Our starting design was an 87-residue minibinder, sitting with its first and third helices against an OmpR/PhoB-type domain-containing protein from Colwelliaceae. Every structure and outcome here reflects a computed view of the interface, with nothing measured at the bench.

The target sequence was: MLTKEQQLPVDKLLIAQVELSFLNRSVIFLEQPISTTGLEFNLLALLMNHAGSLVIREVIAERIFQRKLAHCDKSINSHMANLRKKLLVISKRTVIKTVKGRGYIFLKP

The binder began as: SRPRRIERLTRDLFRALRQLVQEEGGYSPEERVRRVREAVARLARVSAYDALQMLYFIRLVLKHNGGDESDKALVDELIAEVERAQQ

Modelled complex:
Amino acid sequence: MLTKEQQLPVDKLLIAQVELSFLNRSVIFLEQPISTTGLEFNLLALLMNHAGSLVIREVIAERIFQRKLAHCDKSINSHMANLRKKLLVISKRTVIKTVKGRGYIFLKP
Amino acid sequence: SRPRRIERLTRDLFRALRQLVQEEGGYSPEERVRRVREAVARLARVSAYDALQMLYFIRLVLKHNGGDESDKALVDELIAEVERAQQ
């Protein structure tokens, strides 16, 4: 049985040095805060929920934009680029891999 | 608004889950489970998609952070219930 000081919060996820706080809607990468839009947070959360696995563009369109891919293709590209750029400010390590024409993968170490 | 309602219901779910996992609030074990089930049901009625996203997230957090097997089983059960209701 863990002590109170050792109990992990149920709203936080830490994978590959990226920490999401779902209640605070905050992102910390390599112990440094990143300011994300609500959409960028949701994109990151979706990819991290499937860490190591391809998340195809159709799934992103449905779950994040609640639209068919044909209606949000440019939006997906734009928001993912912005999210990746914010991660690159902190580290050159690739966190999100683009699988051209297919989707994206949150990389696990 | 719908987005604000989803946000509030999501906070309610995480509060109920924290009370379950950390045995807070003076509730019986059965009452803690009931409160989680109710919070999931309330969110799922507004948005099954958001309820499933939260449950998938919670499952991953419990697995990654070493949660109790009974809590993991409850989350798996709730996922199955919401998925079944979508079909």
């Amino acid at each position: 049985m863990l002590t109170k000081e050792q109990q992990l919060p149920v709203d936080k996820l830490l994978i590959a040095q990226v920490e999401l706080s779902f209640l605070n809607r905050s992102v910390i990468f390599l112990e440094q805060p990143i300011s994300t839009t609500g959409l960028e947070f949701n994109l990151l959360a979706l990819l991290m929920n499937h860490a190591g696995s391809l998340v195809i563009r159709e799934v992103i369109a449905e779950r994040i934009f609640q639209r068919k891919l044909a209606h949000c293709d440019k939006s997906i590209n734009s928001h993912m680029a912005n999210l990746r750029k914010k991660l690159l400010v902190i580290s050159k390590r690739t966190v999100i891999k683009t699988v051209k024409g297919r989707g994206y993968i949150f990389l696990k170490p | 608004s719908r987005p604000r309602r989803i946000e509030r219901l999501t906070r309610d779910l995480f509060r109920a889950l924290r009370q379950l996992v950390q045995e807070e609030g003076g509730y019986s074990p059965e009452e803690r489970v009931r409160r989680v089930r109710e919070a999931v049901a309330r969110l799922a009625r507004v948005s099954a998609y958001d309820a499933l996203q939260m449950l998938y997230f919670i499952r991953l957090v419990l697995k990654h952070n070493g949660g109790d097997e009974s809590d993991k089983a409850l989350v798996d059960e709730l996922i199955a219930e919401v998925e079944r209701a979508q079909q």

Binder residues Phe14, Phe57 and Val61 covered a largely nonpolar patch formed by the target's Val10, Leu13, Phe22 and Leu23. Each mutant was built from, and compared with, the best design so far, which I'll call the incumbent.

We begin on the third helix with asparagine 65 to phenylalanine. Asn65 had only grazed the target's Leu8, Pro9 and Lys12. With phenylalanine in place, predicted binding fell. No reliable pose emerged; perhaps a wholly nonpolar ring suited this spot poorly.

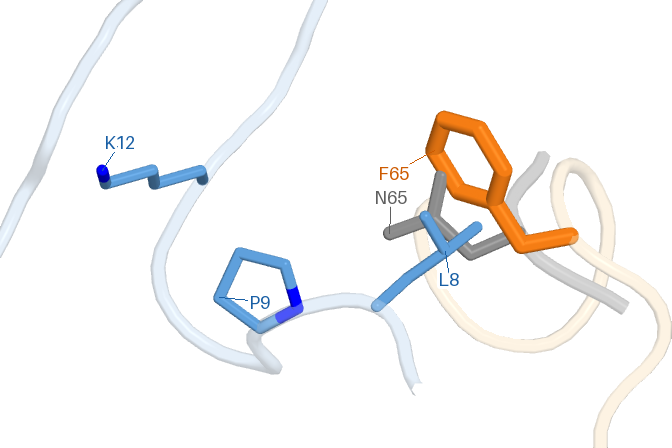
Asparagine 65 (gray) to phenylalanine (orange), overlaid on the earlier pose beside target Leu8, Pro9 and Lys12 (blue). Dashes in these pictures mark polar contacts in a single prediction; the text follows the consensus of the predictions, so the two can differ.

Next came arginine 11 to alanine, on the first helix, where arginine had rested against target Leu23. The substitution was about neutral for predicted affinity. Alanine scarcely reached Leu23, and binder Tyr49 left target Arg63, suggesting that neither contact contributed much.

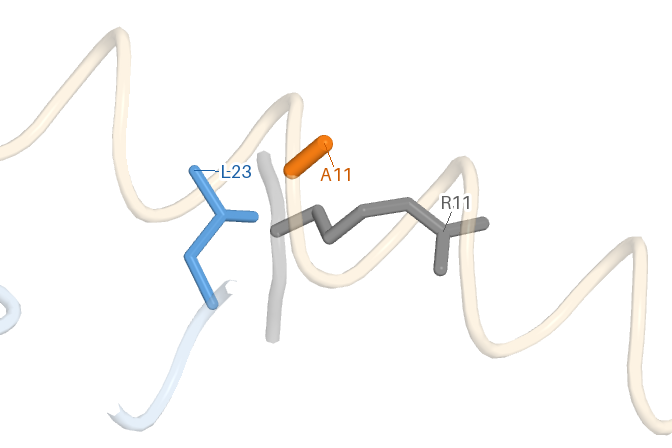
Arginine 11 to alanine, beside target Leu23.

Leucine 60 to isoleucine reshaped a third-helix side chain lying against target Leu13 and Asn49. This mutant was modelled to bind much like the incumbent. Isoleucine, similar in size and chemistry, kept both contacts, although binder Tyr49 again left target Arg63.

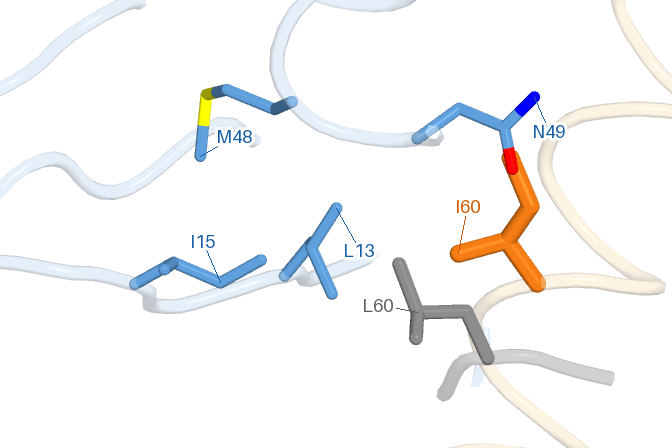
Leucine 60 to isoleucine, with target Leu13 and Asn49.

Histidine 64 to phenylalanine came one turn along. His64 had touched target Leu13 and hydrogen-bonded to the backbone of Leu14. Following the substitution, the binder was expected to hold less tightly. Its placement became uncertain, possibly because phenylalanine lacks histidine's hydrogen-bonding nitrogens.

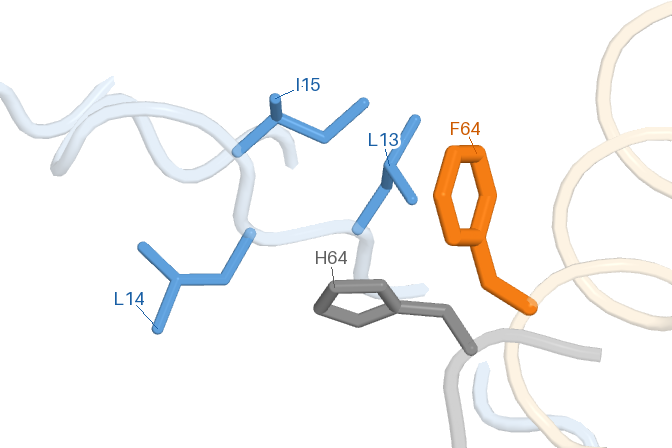
Histidine 64 to phenylalanine, with target Leu13, Leu14 and Ile15.

Methionine 54 to leucine was paired with phenylalanine 57 to lysine. Both original residues had met target Phe22, and Phe57 also Asp11 and Leu13. The prediction was that the pair weakened binding. There was no dependable pose. Burying a charge may have been costly, but I can't separate the two substitutions.

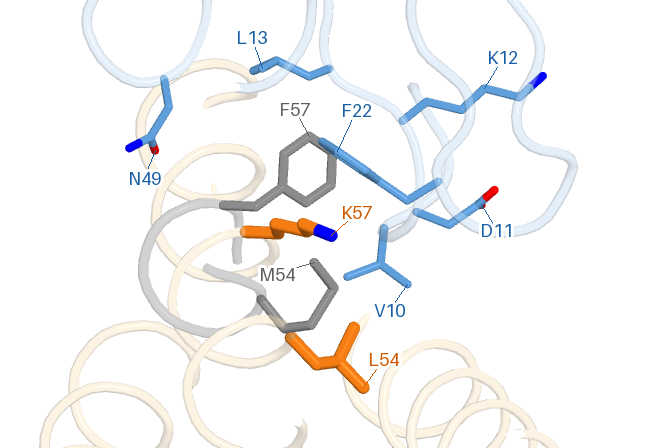
Methionine 54 to leucine and phenylalanine 57 to lysine, near target Leu13 and Phe22.

Leucine 17 to tyrosine came with valine 61 to tyrosine. Leu17 had brushed target Val10, while Val61 sat against Val10 and Leu13. The computed outcome was negative for binding. The binder could not be placed with confidence, perhaps because one or both rings crowded the interface.

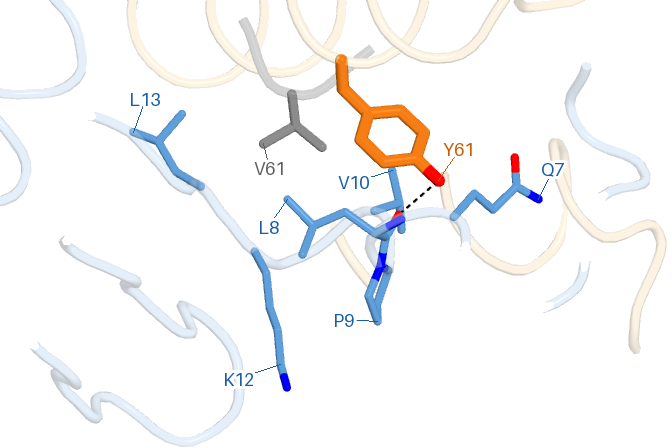
Valine 61 to tyrosine, near target Val10 and Leu13.

Leucine 60 to alanine shortened the side chain facing target Leu13 and Asn49. With alanine there, predicted binding rose, and this mutant became the incumbent. Alanine still reached both residues, so I suspect the extra bulk had hindered a close fit.

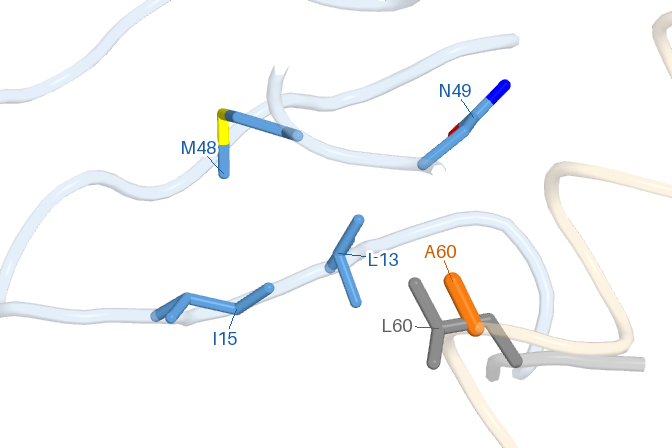
Leucine 60 to alanine, with target Leu13 and Asn49.

Phenylalanine 57 to valine replaced a ring that now touched target Asp11, Lys12, Leu13, Leu20 and Phe22. The substitution reduced predicted affinity. Valine kept only Phe22, the binder shifted, and its Asp68 lost a salt bridge to target Lys4. Valine was probably too short to span the patch.

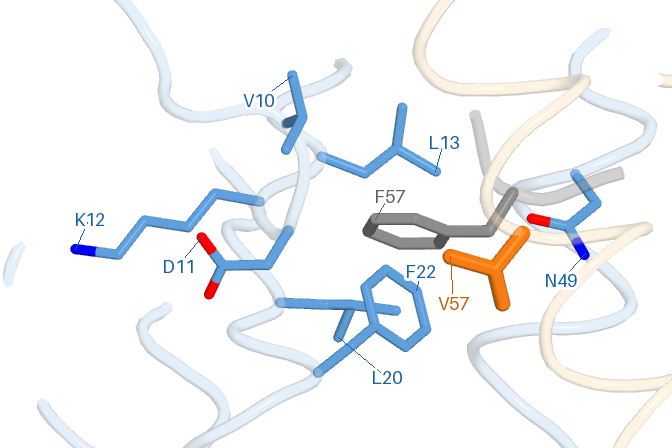
Phenylalanine 57 to valine, among target Leu13, Leu20 and Phe22.

Asparagine 65 to tyrosine changed a residue just skimming target Leu8 and Lys12. This mutant was modelled to bind far more tightly, and took over as incumbent, carrying Ala60 along. Tyr65 lay against target Leu8, Pro9 and Leu13 and hydrogen-bonded to the Leu14 backbone. On the binder's first helix, Arg18 gained a salt bridge to target Asp11, while Val21 met target Leu8 and Gln22 bonded to its backbone. A ring with a polar tip apparently satisfied both the nonpolar loop and the neighboring strand.

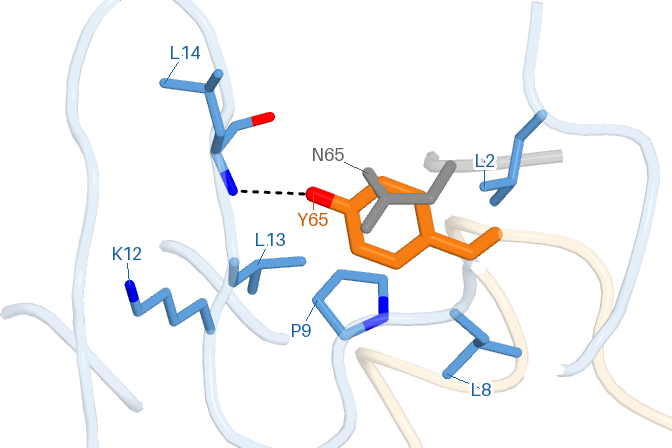
Asparagine 65 to tyrosine, with target Leu8, Pro9, Leu13 and Leu14.

Phenylalanine 14 to isoleucine was combined with phenylalanine 57 to valine. Phe14 had covered target Val10, Asp11, Phe22 and Leu23, sharing Asp11 and Phe22 with Phe57. After these substitutions, the binder was expected to hold far less tightly. No convincing pose remained. Valine had already hurt by itself, so isoleucine's share was unclear.

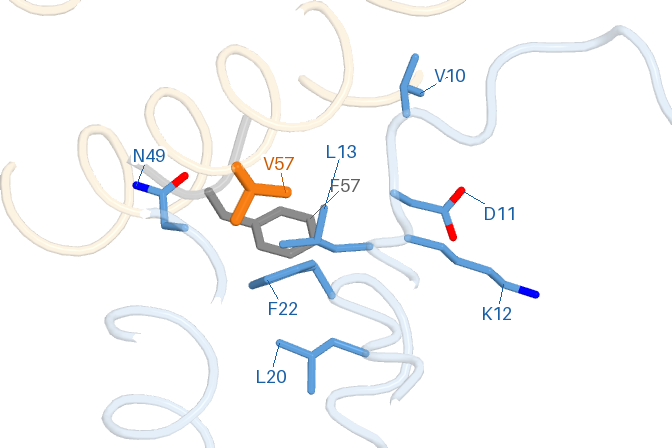
Phenylalanine 57 to valine, near target Asp11, Leu13 and Phe22.

Arginine 11 to aspartate, facing target Leu23, accompanied phenylalanine 57 to leucine, over target Leu13, Leu20 and Phe22. The prediction was for much weaker binding. The pose was unresolved, and the reversed charge, the missing ring or both could have been responsible.

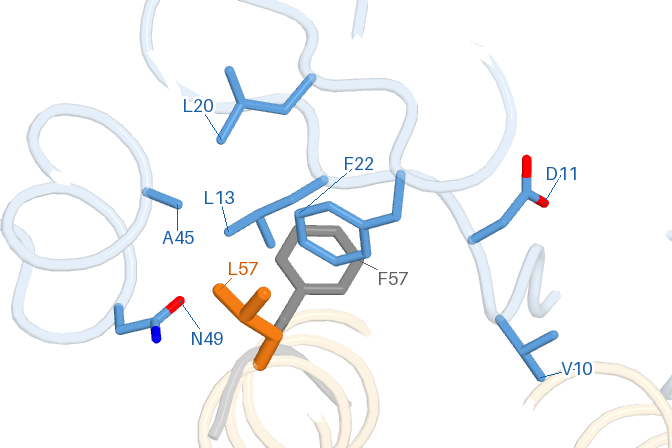
Phenylalanine 57 to leucine, among target Leu13, Leu20 and Phe22.

Then came phenylalanine 14 to arginine with tyrosine 65 to phenylalanine. Phe14 had lain over target Val10 and Phe22, and Tyr65 had bonded to the target's Leu14 backbone. The computed outcome was strongly negative for binding. Without a trustworthy pose, I can only suggest a charge on a greasy surface, a missing hydroxyl, or both.

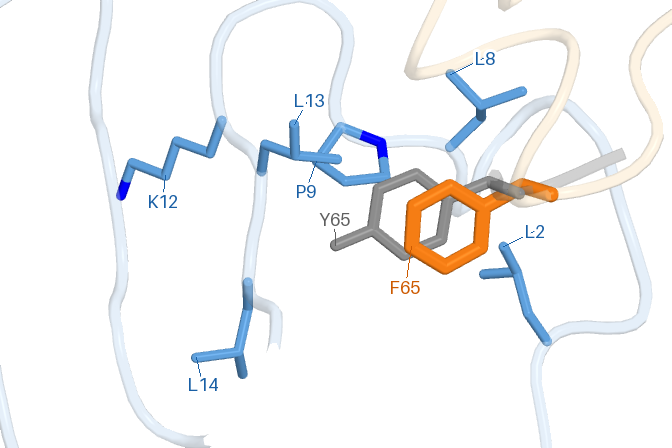
Tyrosine 65 to phenylalanine, overlaid on the earlier pose near target Leu8 and Leu14.

Histidine 64 to valine altered a residue then resting on target Leu13 and Ile15. With valine in place, predicted binding fell. Valine kept both neighbors, so local contacts didn't explain it. Farther off, binder Arg11 left target Leu23, binder Gln53 lost a hydrogen bond to the target's Arg63 backbone, and binder Tyr49 switched from target Ile64 to Arg63.

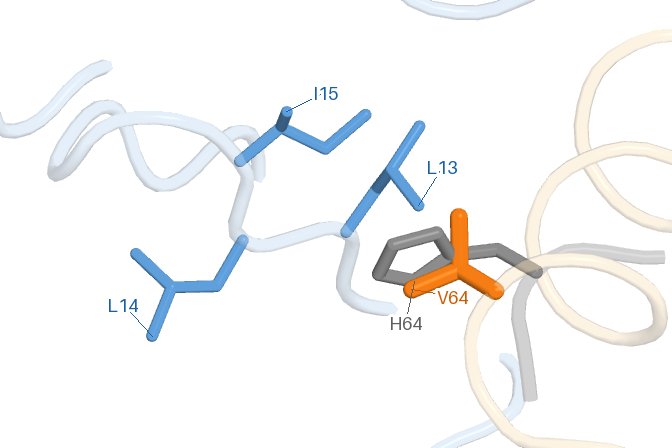
Histidine 64 to valine, with target Leu13 and Ile15.

Phenylalanine 57 to glutamate put an acid where the ring had met target Asp11, Lys12, Leu13, Leu20 and Phe22. The substitution sharply reduced predicted affinity. No credible pose was found. A carboxylate would likely pay heavily to shed its water here, and Asp11 might repel it.

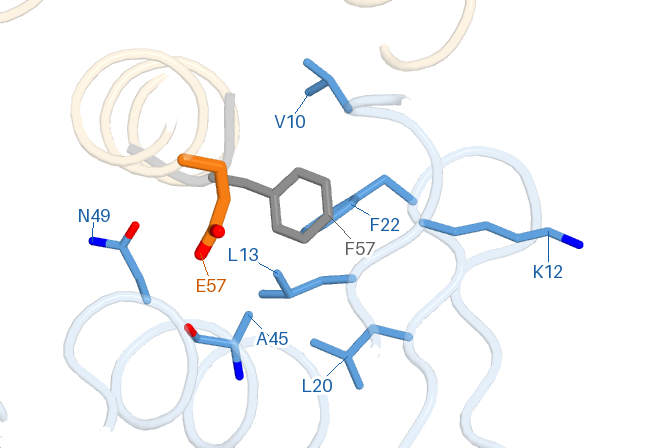
Phenylalanine 57 to glutamate, among target Leu13, Leu20 and Phe22.

Tyrosine 65 to phenylalanine, now alone, removed just the hydroxyl from a residue touching target Leu8, Pro9, Leu13 and Leu14. This mutant was modelled to bind far more loosely. The ring kept only Leu8, and although binder Ala60 regained target Leu13, binder Arg11 and Arg18 lost their packing on target Leu23 and Val10. The hydroxyl's bond to the Leu14 backbone had probably anchored the ring, which would also fit phenylalanine's earlier showing here.

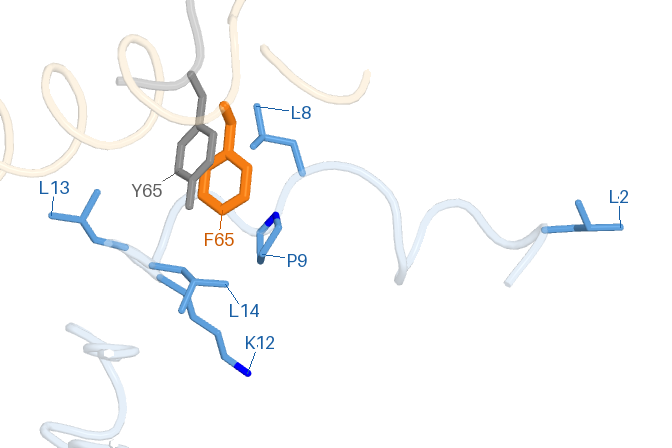
Tyrosine 65 to phenylalanine, with target Leu8, Pro9 and Leu14.

Alanine 60 to histidine enlarged the side chain against target Asn49. Following this substitution, the binder was expected to hold much less tightly. It had no well-defined pose. Since alanine had beaten leucine, and isoleucine had merely matched leucine, there was probably too little room for a rigid, polar ring.

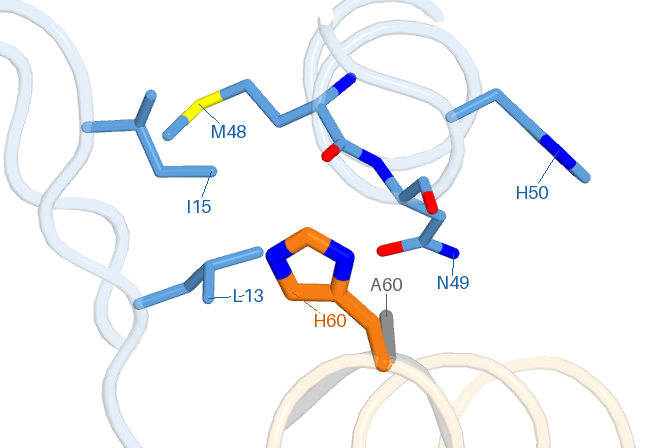
Alanine 60 to histidine, overlaid on the earlier pose near target Met48, Asn49 and His50.

Glutamine 22 to asparagine arrived with methionine 54 to serine. Gln22 had bonded to the target's Leu8 backbone, and Met54 had leaned on target Phe22. The prediction was for much stronger binding, making this the incumbent. Asn22 kept the bond and added contact with target Gln7, while Ser54 still touched Phe22. Binder Arg11 gained a bond to the target's Leu23 backbone and binder Tyr49 moved its bond from target Ile64 to Arg63, though some packing on target Leu8 and Leu13 was lost. Shorter side chains may have let the helices settle better, but neither substitution was tested alone.

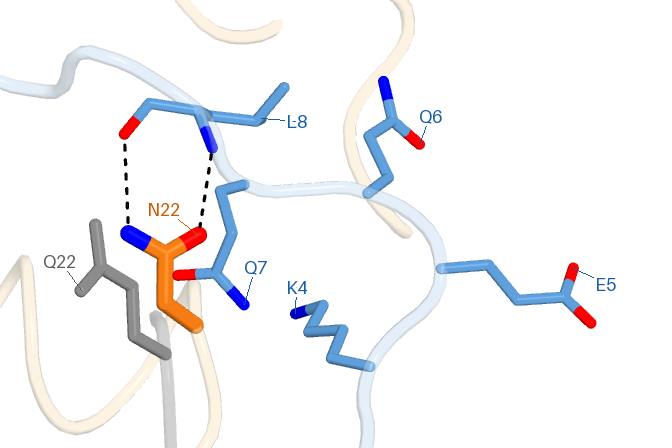
Glutamine 22 to asparagine, beside target Gln7 and Leu8.

Tyrosine 49 to glutamine replaced a third-helix residue that bonded to the target's Arg63 backbone and touched Gln66. The computed outcome was roughly flat for binding, and the incumbent stayed. Glutamine only grazed Gln66, suggesting that the tyrosine's contacts were dispensable.

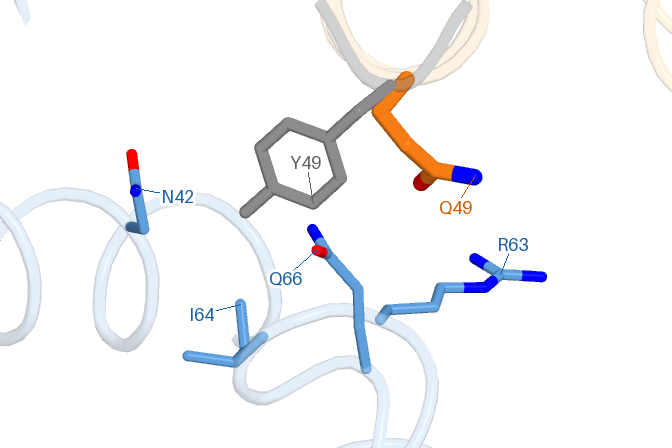
Tyrosine 49 to glutamine, near target Arg63 and Gln66.

The best design overall therefore carried Asn22, Ser54, Ala60 and Tyr65. It ranked far above the start, with a confidently predicted interface.

Its sequence was: SRPRRIERLTRDLFRALRQLVNEEGGYSPEERVRRVREAVARLARVSAYDALQSLYFIRAVLKHYGGDESDKALVDELIAEVERAQQ

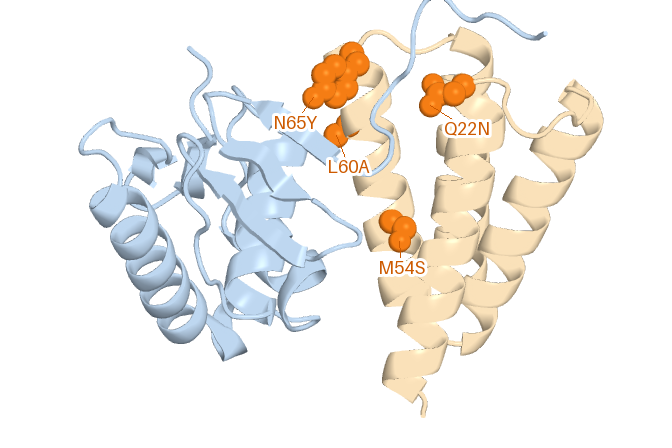
The final complex, with the target pale blue, the binder pale orange and side chains differing from the start as orange spheres.

So what did this target want from a binder? The predictions favored a large nonpolar ring at position 57, spanning target Leu13, Leu20 and Phe22, and a tyrosine at 65, covering target Leu8 and Pro9 while bonding to the Leu14 backbone. They preferred a small residue at 60, histidine over phenylalanine or valine at 64, and the short, polar Asn22 and Ser54 as a pair. Binder Phe14 and Val61 looked worth keeping, though they were only changed alongside other residues, whereas Arg11 could give way to alanine and Tyr49 to glutamine. What the predictions counseled against was shrinking or charging position 57, putting a ring like histidine's at 60, and leaving the ring at 65 without its hydroxyl.